# Designing a minibinder against a nuclear transport factor 2 family protein

A binder for this site had to suit several kinds of chemistry at once. The target, a nuclear transport factor 2 family protein from Actinomycetota, presented tryptophans and a methionine close to a serine-rich loop and a strand bearing arginines. Burying the nonpolar groups is favorable, but polar groups that lose their water need new partners.

Target sequence: MTAEESTTPDLVELTRRSSEAEDIDTALSFYAPDAVWDASPWGMGIFEGHTGIRAFFEDWSGSYDGIEWTAEEILDLGNGVTFAVILQKGRVARSSSSARLRYAAVAVWRDGLITRNTTYTDINKARAAAERLAEERG

Starting design, a 70-residue minibinder: ELEFEIEIGGEVISITSLSALEQVLEKFKDDPAAAPFIRIYKKIREEGVTNASDLIKLIIEAVAIVEKAQ

In silico complex, binder last:
Amino acid sequence: MTAEESTTPDLVELTRRSSEAEDIDTALSFYAPDAVWDASPWGMGIFEGHTGIRAFFEDWSGSYDGIEWTAEEILDLGNGVTFAVILQKGRVARSSSSARLRYAAVAVWRDGLITRNTTYTDINKARAAAERLAEERG
Amino acid sequence: ELEFEIEIGGEVISITSLSALEQVLEKFKDDPAAAPFIRIYKKIREEGVTNASDLIKLIIEAVAIVEKAQ
């Protein structure tokens, strides 16, 4: 019988790496092939699979000539649920102006990959939603 | 609550709600740099746009239009 070592996924570090990824190919490597990015709390839409998520990322990032994401707060809430507060900084495309946007993401992880990522503008609503989701999955 | 800041001409403007945007626009109504934001505010009033993503996109579009016109 083969000894099995427990892999303890470091969801905090995975969340940091996925959230701070500098390009879409790197970011997508953290997403399951059938993952869902739910941007409906932003008033946008729900984007399915790598194709849909790439299209959303490209549409969103096209407003900027450069974007950096910093994960300011990351919580592993258990049961595969993470909560993160993310600061986006970017120079507005074709402009000398810059913008900062702070938002929250609630993600569901399976086997080290995101299966669902939901983005919120209201950080307190996101925290409450993440806590409820983790509880419901337990 | 929306946590969005934009720097225009070296001044940082914090926009946390539609009501906060309206207060900022009133403060800068006579500043020529505010013209694109006033256009977006009028679109919001005409269309009833109230969600955060539309507001952010409209503001960013206004900044891009101003920079392109120069």

All structures and effects on binding were computed rather than measured, so they may be mistaken. A script chose the mutations, and each mutant was built on and compared with the best design so far, called the reference. Mutations always refer to the binder. The first reference was the starting design, which had no reliable modeled position on the target.

## 1. E7Q, I8F, E67R

For E7Q, I8F and E67R, the predicted outcome was a loss of affinity. The mutations removed a charge and added a ring in the binder's first strand, and reversed a charge in its third helix. Neither design docked convincingly, so contacts could not explain the difference. The starting design remained the reference.

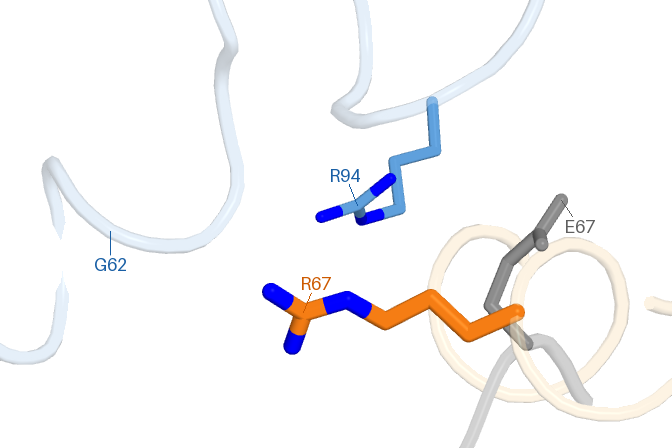
E67R near target G62 and R94, with the old binder laid onto the new pose; close-ups show the old side chain in gray, the new in orange and target residues in blue. Dashes in these pictures mark polar contacts in a single prediction; some don't hold up in repeat predictions, and the text doesn't count them.

## 2. E3D, S53T, I60L

E3D, S53T and I60L gave a better predicted binder, and a well-defined complex emerged. In the binder's opening loop, D3 formed salt bridges with target R100 and R102 and a backbone hydrogen bond with R102. In the third helix, T53 hydrogen-bonded to the backbone of target W42 and rested against W42, M44 and W60, while L60 met target S63, Y64 and V92.

Acid facing arginine and nonpolar groups facing rings were plausible matches, although no single mutation could be credited. All three were carried forward.

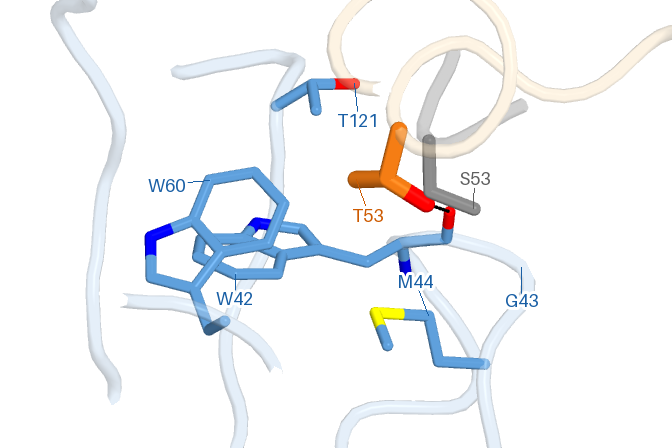
S53T beside target W42, G43, M44, W60 and T121.

## 3. E1S, E5Y, V63S

Modeling suggested that E1S, E5Y and V63S greatly loosened binding, leaving no dependable pose. In the reference, the binder's E5 had paired backbones with target R100 and formed a salt bridge to it, which tyrosine could not supply. The backbone of binder E1 had bonded to target D122, and binder V63 had only grazed the target. Losing the salt bridge was one possible cause, and the reference was kept.

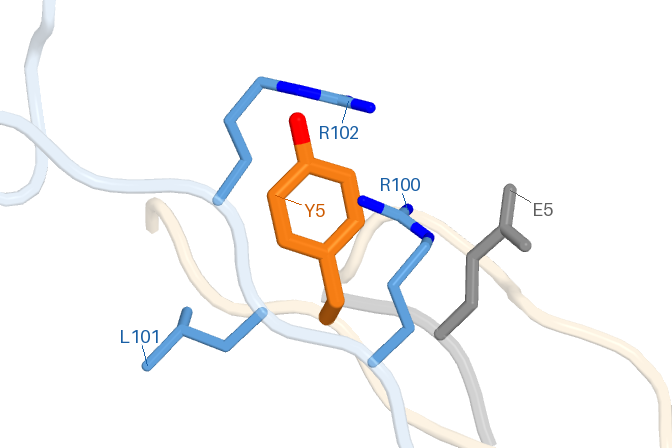
E5Y near target R100, L101 and R102, with the mutant laid onto the reference pose.

## 4. E5R, L60A, E67S

The predicted outcome of E5R, L60A and E67S was a large loss of affinity, with no settled complex. E5R would have set a positive charge against target R100. L60A trimmed the side chain facing target Y64 and V92, and E67S shortened one that had hydrogen-bonded to target S95, S96 and S97. Their effects could not be separated, though both mutants lacking the acid at binder position 5 had now fared badly. None was retained.

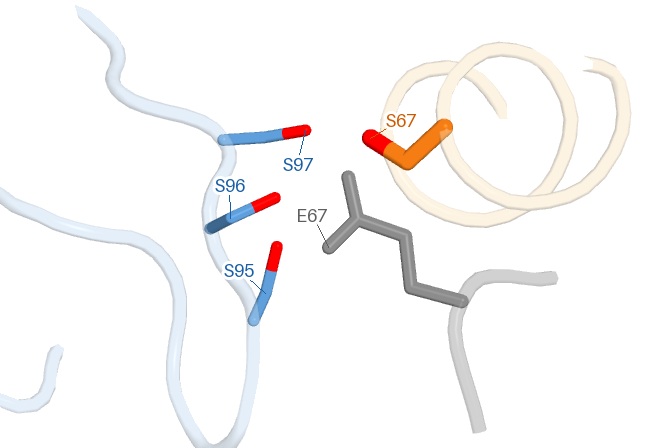
E67S near target S95, S96 and S97, with the mutant laid onto the reference pose.

## 5. L2M, F4Y, I56N

L2M, F4Y and I56N made a much worse binder by prediction, and its placement became uncertain. Binder L2 had touched target T121, F4 had covered target A99 and L101, and I56 had lain against target W60 and L101. The new hydroxyl and amide may have been costly to bury among these largely nonpolar neighbors. The reference stood.

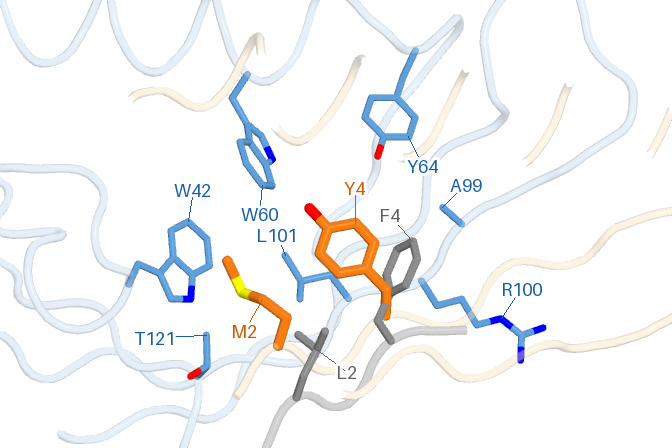
F4Y and L2M with target W42, W60, Y64, A99, L101 and T121.

## 6. I6V, E7D, L60F

The model indicated that I6V, E7D and L60F loosened binding, again without a trustworthy pose. Binder I6 had sat on target A99, and E7 had hydrogen-bonded to target S97 and S98, mostly through its backbone. Shortening both may have weakened the strand's fit, or phenylalanine may have been too bulky where binder L60 had met target Y64 and V92. The mutant was dropped.

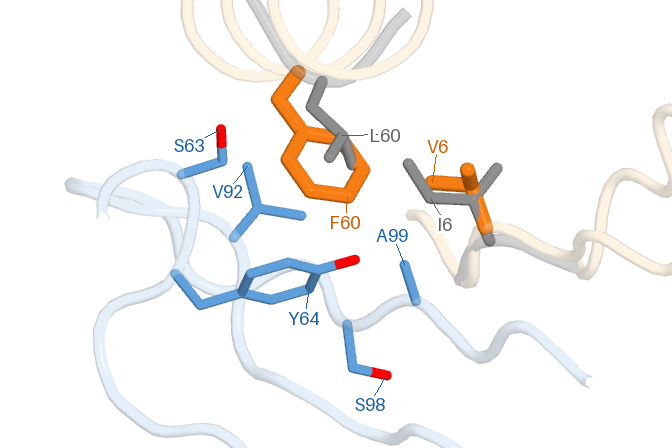
L60F and I6V with target S63, Y64, V92, S98 and A99.

## 7. E1K, K57P, A64G

For E1K, K57P and A64G, the prediction was a large loss of affinity, and no clear binding mode survived. Binder K57 had formed a salt bridge with target D59 and leaned on W60. Proline removed that charge and, like glycine, tends to destabilize a helix, so the binder's third helix may have suffered twice. Binder A64 had only brushed target A93, while E1K put a positive charge near target D122. The reference was unchanged.

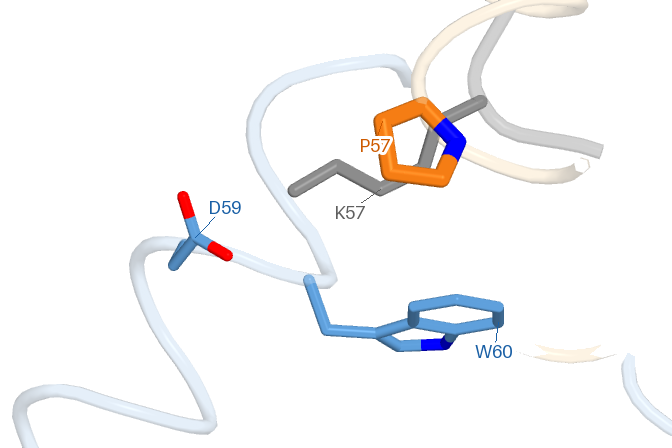
K57P near target D59 and W60, with the mutant laid onto the reference pose.

## 8. I59A, A64R, I65V

I59A, A64R and I65V produced a better predicted binder. Of these third-helix positions, 59 and 65 had no lasting target contact before or after. Binder R64 reached much farther than alanine, hydrogen-bonding to the backbone of target A93 and lying against R94 despite their like charges.

Meanwhile, binder T53 gained a backbone bond with target W42 but lost packing against W42 and W60, and binder K57 also left W60. The arginine's reach may have helped, as may a resettling of the helix. This mutant became the reference.

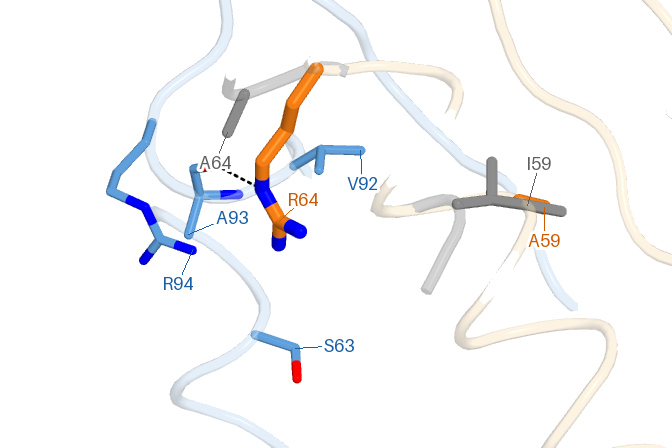
A64R and I59A with target S63, V92, A93 and R94.

## 9. A52L, T53H, I56K

The modeled complex suggested that A52L, T53H and I56K loosened binding. Binder L52 added target W42 and W60 to alanine's contact with T121, and took over the backbone bond to W42 from position 53. Binder H53 bonded to target D59 instead. K56 bonded to target S63 and the W60 backbone but gave up L101, and binder F4 lost target A99.

The new hydrogen bonds may not have repaid the cost of placing lysine's charge against target W60 and Y64. The mutations were discarded.

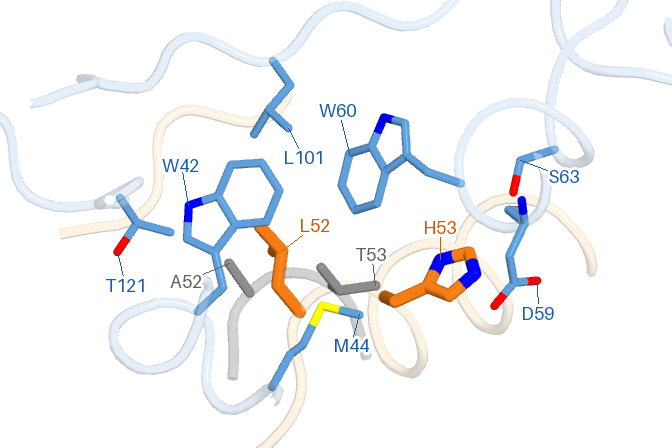
T53H and A52L with target W42, M44, D59, W60 and T121, the old binder laid onto the new pose.

## 10. F4L, A52V, T53L

The predicted outcome of F4L, A52V and T53L was a gain of affinity. Binder V52 kept target T121, added packing on W42 and took over the backbone bond to it. L53 exchanged threonine's hydrogen bonds for contact spanning target W42, M44, D59 and W60, and binder N51 now met M44.

The smaller L4 kept target L101 but not A99, while binder L2 lost target T121 and I56 lost target W60. Better nonpolar coverage around the tryptophans probably outweighed these losses. All three mutations entered the reference.

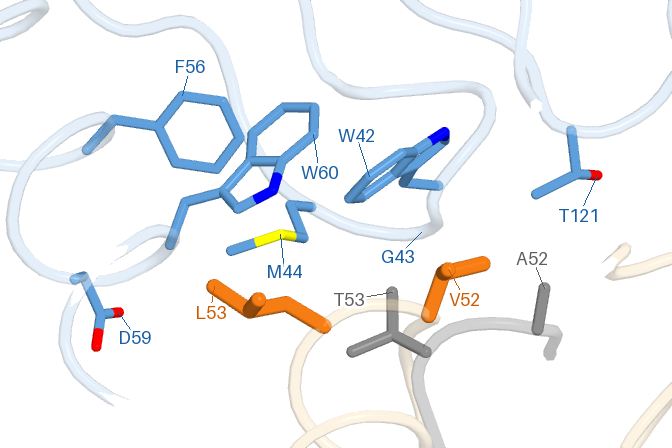
T53L and A52V with target W42, G43, M44, F56, D59, W60 and T121.

## 11. I8V, R39K, I56V

I8V, R39K and I56V yielded a worse predicted binder. Binder position 8 still only skimmed target S97, and position 39, in the second helix, stayed out of steady contact. The visible change was at binder position 56, where isoleucine had reached target W42 and L101 but valine met W60 instead. Binder L53 also lost target W42. In this setting, the smaller residue may have left the patch less well filled. The reference was retained.

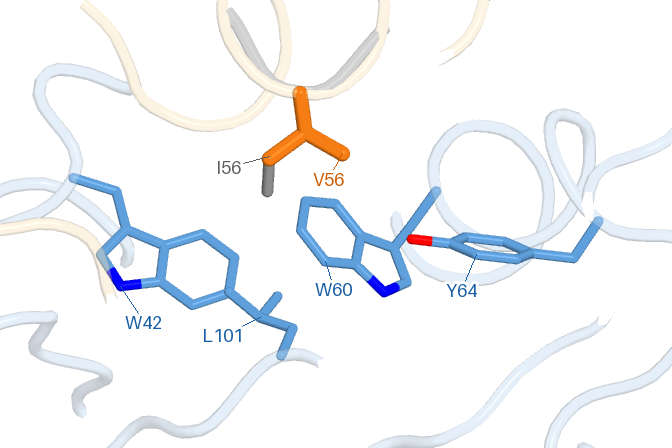
I56V among target W42, W60, Y64 and L101.

## 12. E1D, I8V, V63A

According to the model, E1D, I8V and V63A left binding about the same. All three positions were peripheral before and after, with binder residue 1 near target T121 and residues 8 and 63 near target S97. Binder L53 lost target W42 and E67 lost a bond to target S97, at no evident net cost. Since I8V was tolerated here, it seemed a less likely cause of the previous setback. The reference did not change.

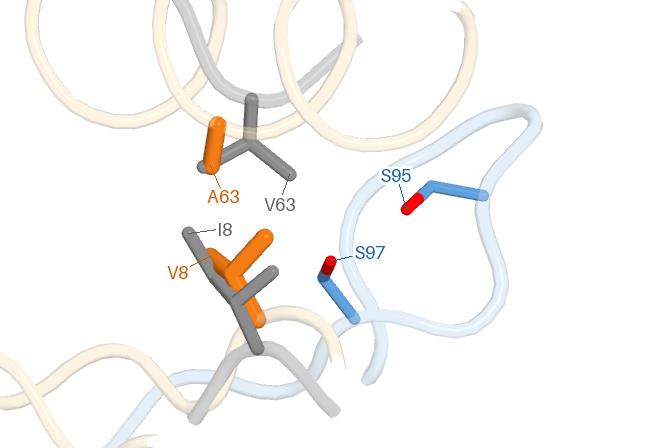
V63A and I8V near target S95 and S97.

## 13. L4R, L60R, E67R

For L4R, L60R and E67R, a large loss of affinity was predicted, and the binder no longer docked reliably. Two arginines replaced binder leucines, one that had touched target L101 and one that had touched target Y64 and V92. The third replaced the glutamate bonded to the target's serine loop. Burying charge and approaching the target's own arginines could both have been costly. None was carried forward.

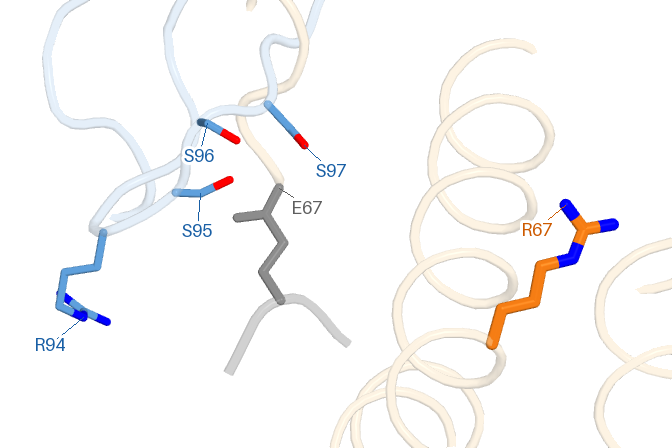
E67R near target R94, S95, S96 and S97, with the mutant laid onto the reference pose.

## 14. D3W, R64M, E67Q

D3W, R64M and E67Q made a much worse predicted binder, although it still docked. Binder W3 spread over target R100, L101 and R102 and kept the backbone bond to R102, but lost aspartate's salt bridge to R100. M64 rested on target R94, where arginine had touched V92. Q67 still bonded to target S96 and S97 but lost S95, and binder I56 regained target W60.

Added packing apparently did not replace the lost polar interactions, though the contacts hardly accounted for so large a drop. The reference stayed.

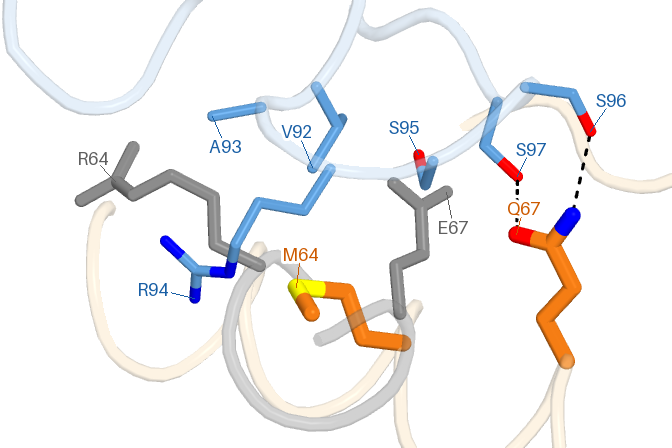
E67Q and R64M with target V92 through S97, the old binder laid onto the new pose.

## 15. V52T, V63T, E67Y

Modeling suggested that V52T, V63T and E67Y did not appreciably change binding. Binder T52, shaped like valine, kept the backbone bond and packing with target W42 but lost T121. Binder position 63 remained marginal. Y67 bonded to and lay against target S96 alone, replacing glutamate's wider network, so an acid there appeared dispensable. With no clear gain, the reference was kept.

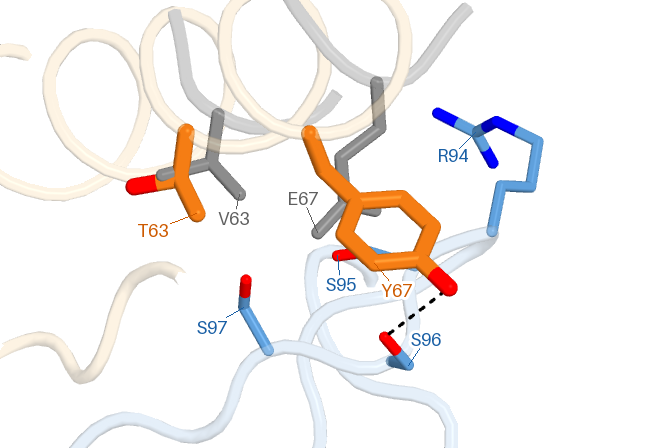
E67Y and V63T near target R94, S95, S96 and S97.

## 16. T50K, I56V, L60G

The predicted outcome of T50K, I56V and L60G was a gain of affinity. Position 50, in a binder loop, only grazed target G43 either way. G60 gave up leucine's packing on target Y64 and V92, while V56 moved from target W42 and L101 to W60 and Y64.

Binder L2 regained target T121, I6 met target A99, and V52 traded target T121 for W60. Binder L53 lost target W42, and E67 lost a bond to target S95.

I56V had been part of a predicted loss in mutant 11, when binder L60 was present. Removing that side chain, one helical turn away, may have let the helix settle and valine reach target Y64, although no mutant isolated this effect. All three were adopted.

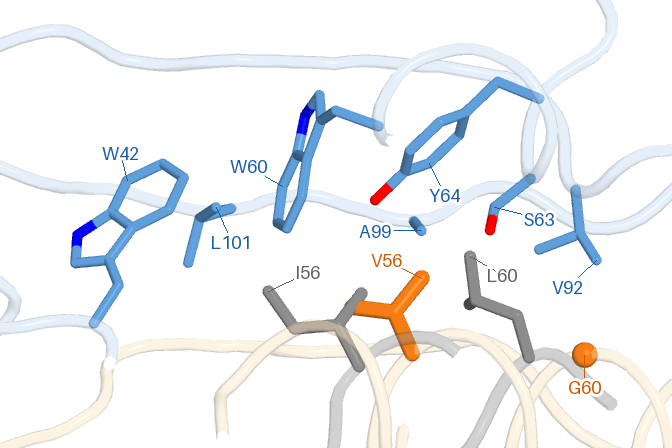
I56V and L60G with target W42, W60, S63, Y64, V92, A99 and L101.

## 17. L53K, G60D, R64Y

L53K, G60D and R64Y gave a much worse predicted binder with no credible pose. Binder L53 had covered target M44 and W60, and G60 had lain just off target V92, so both replacements brought charge toward nonpolar surface. R64Y also removed the side chain that had reached the backbone of target A93. Charge burial was a plausible cause, and the reference stood.

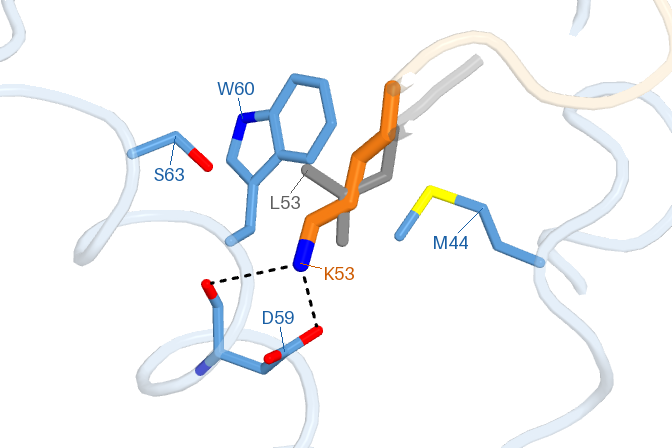
L53K with target M44, D59, W60 and S63.

## 18. E1D, K57R, G60F

The modeled complex suggested that E1D, K57R and G60F loosened binding. Binder D1 only skirted target T121 and D122, and R57 preserved lysine's salt bridge with target D59. Unlike glycine, F60 pressed against target S63, Y64, V92 and A99.

Binder L2 gained target L101 and E67 regained its bond to target S95, but binder I6, V56 and V63 lost target A99, Y64 and V92, respectively. The ring seemed to have displaced its neighbors from their partners. The mutant was set aside.

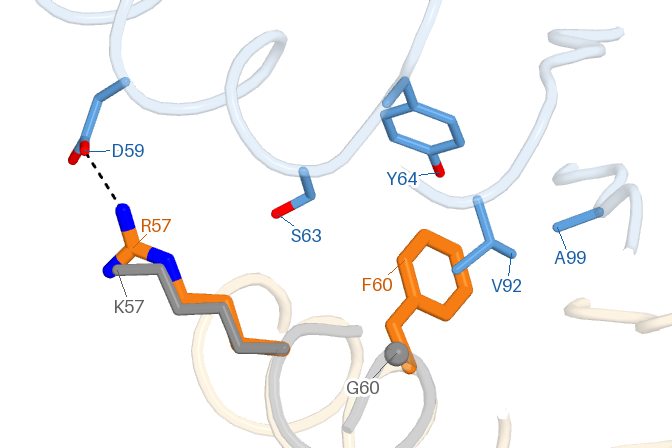
G60F and K57R with target D59, S63, Y64, V92 and A99.

## 19. A33S, K57R, G60F

For A33S, K57R and G60F, the prediction was a loss of affinity. Position 33, in the binder's second helix, made no steady target contact. Binder R57 again paired with target D59, and F60 took the same partners, with the same gains and losses elsewhere. The repetition implicated the two shared mutations. Crowding by phenylalanine seemed the likelier cause, though it was never separated from K57R. The reference was kept.

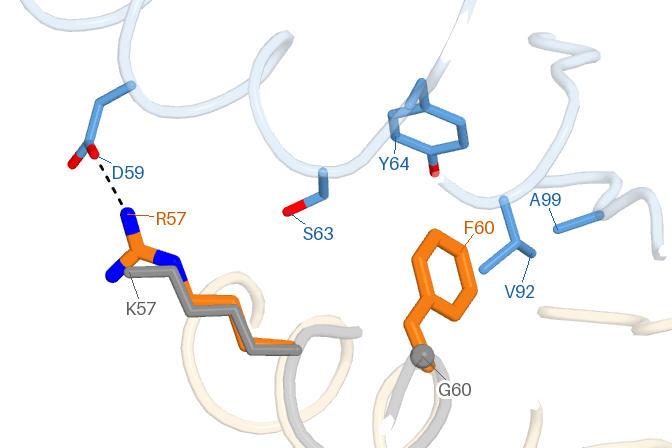
G60F and K57R with target D59, S63, Y64, V92 and A99.

## What this target wants from a binder

The best design was mutant 16, carrying E3D, F4L, T50K, A52V, S53L, I56V, I59A, I60G, A64R and I65V. It was predicted to bind far better than the start, with a confidently modeled interface.

Final sequence: ELDLEIEIGGEVISITSLSALEQVLEKFKDDPAAAPFIRIYKKIREEGVKNVLDLVKLAGEAVRVVEKAQ

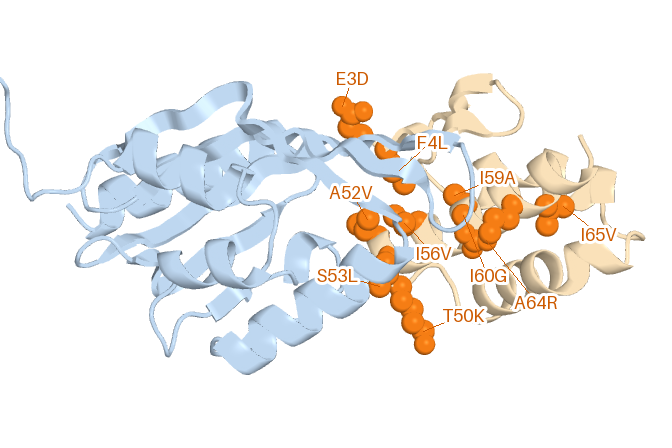
The final complex, with the target in pale blue, the binder in pale orange and side chains that differ from the start as orange spheres.

The predictions favored a binder strand paired with the target's, through backbone bonds from binder positions 3, 5 and 7 to target R102, R100 and S98. Acids at binder positions 3 and 5 matched those arginines, while nonpolar residues at 2, 4 and 6 covered target T121, L101 and A99.

On the third helix, they favored valine-sized residues at 52 and 56 and leucine at 53, against target W42, M44, W60 and Y64. Binder K57 supplied a partner for target D59, and glycine at 60 worked best in combination with V56. Farther along, binder R64 and a hydrogen-bonding residue at 67 engaged the target loop from A93 to S97. Binder positions 1, 8 and 63 tolerated modest changes.

The predictions disfavored mutants that lost the strand's acids, placed charge at binder positions 4, 53, 56 or 60, put proline in the helix, or filled position 60 with phenylalanine. Because mutations always came in groups, these preferences remained inferences about combinations.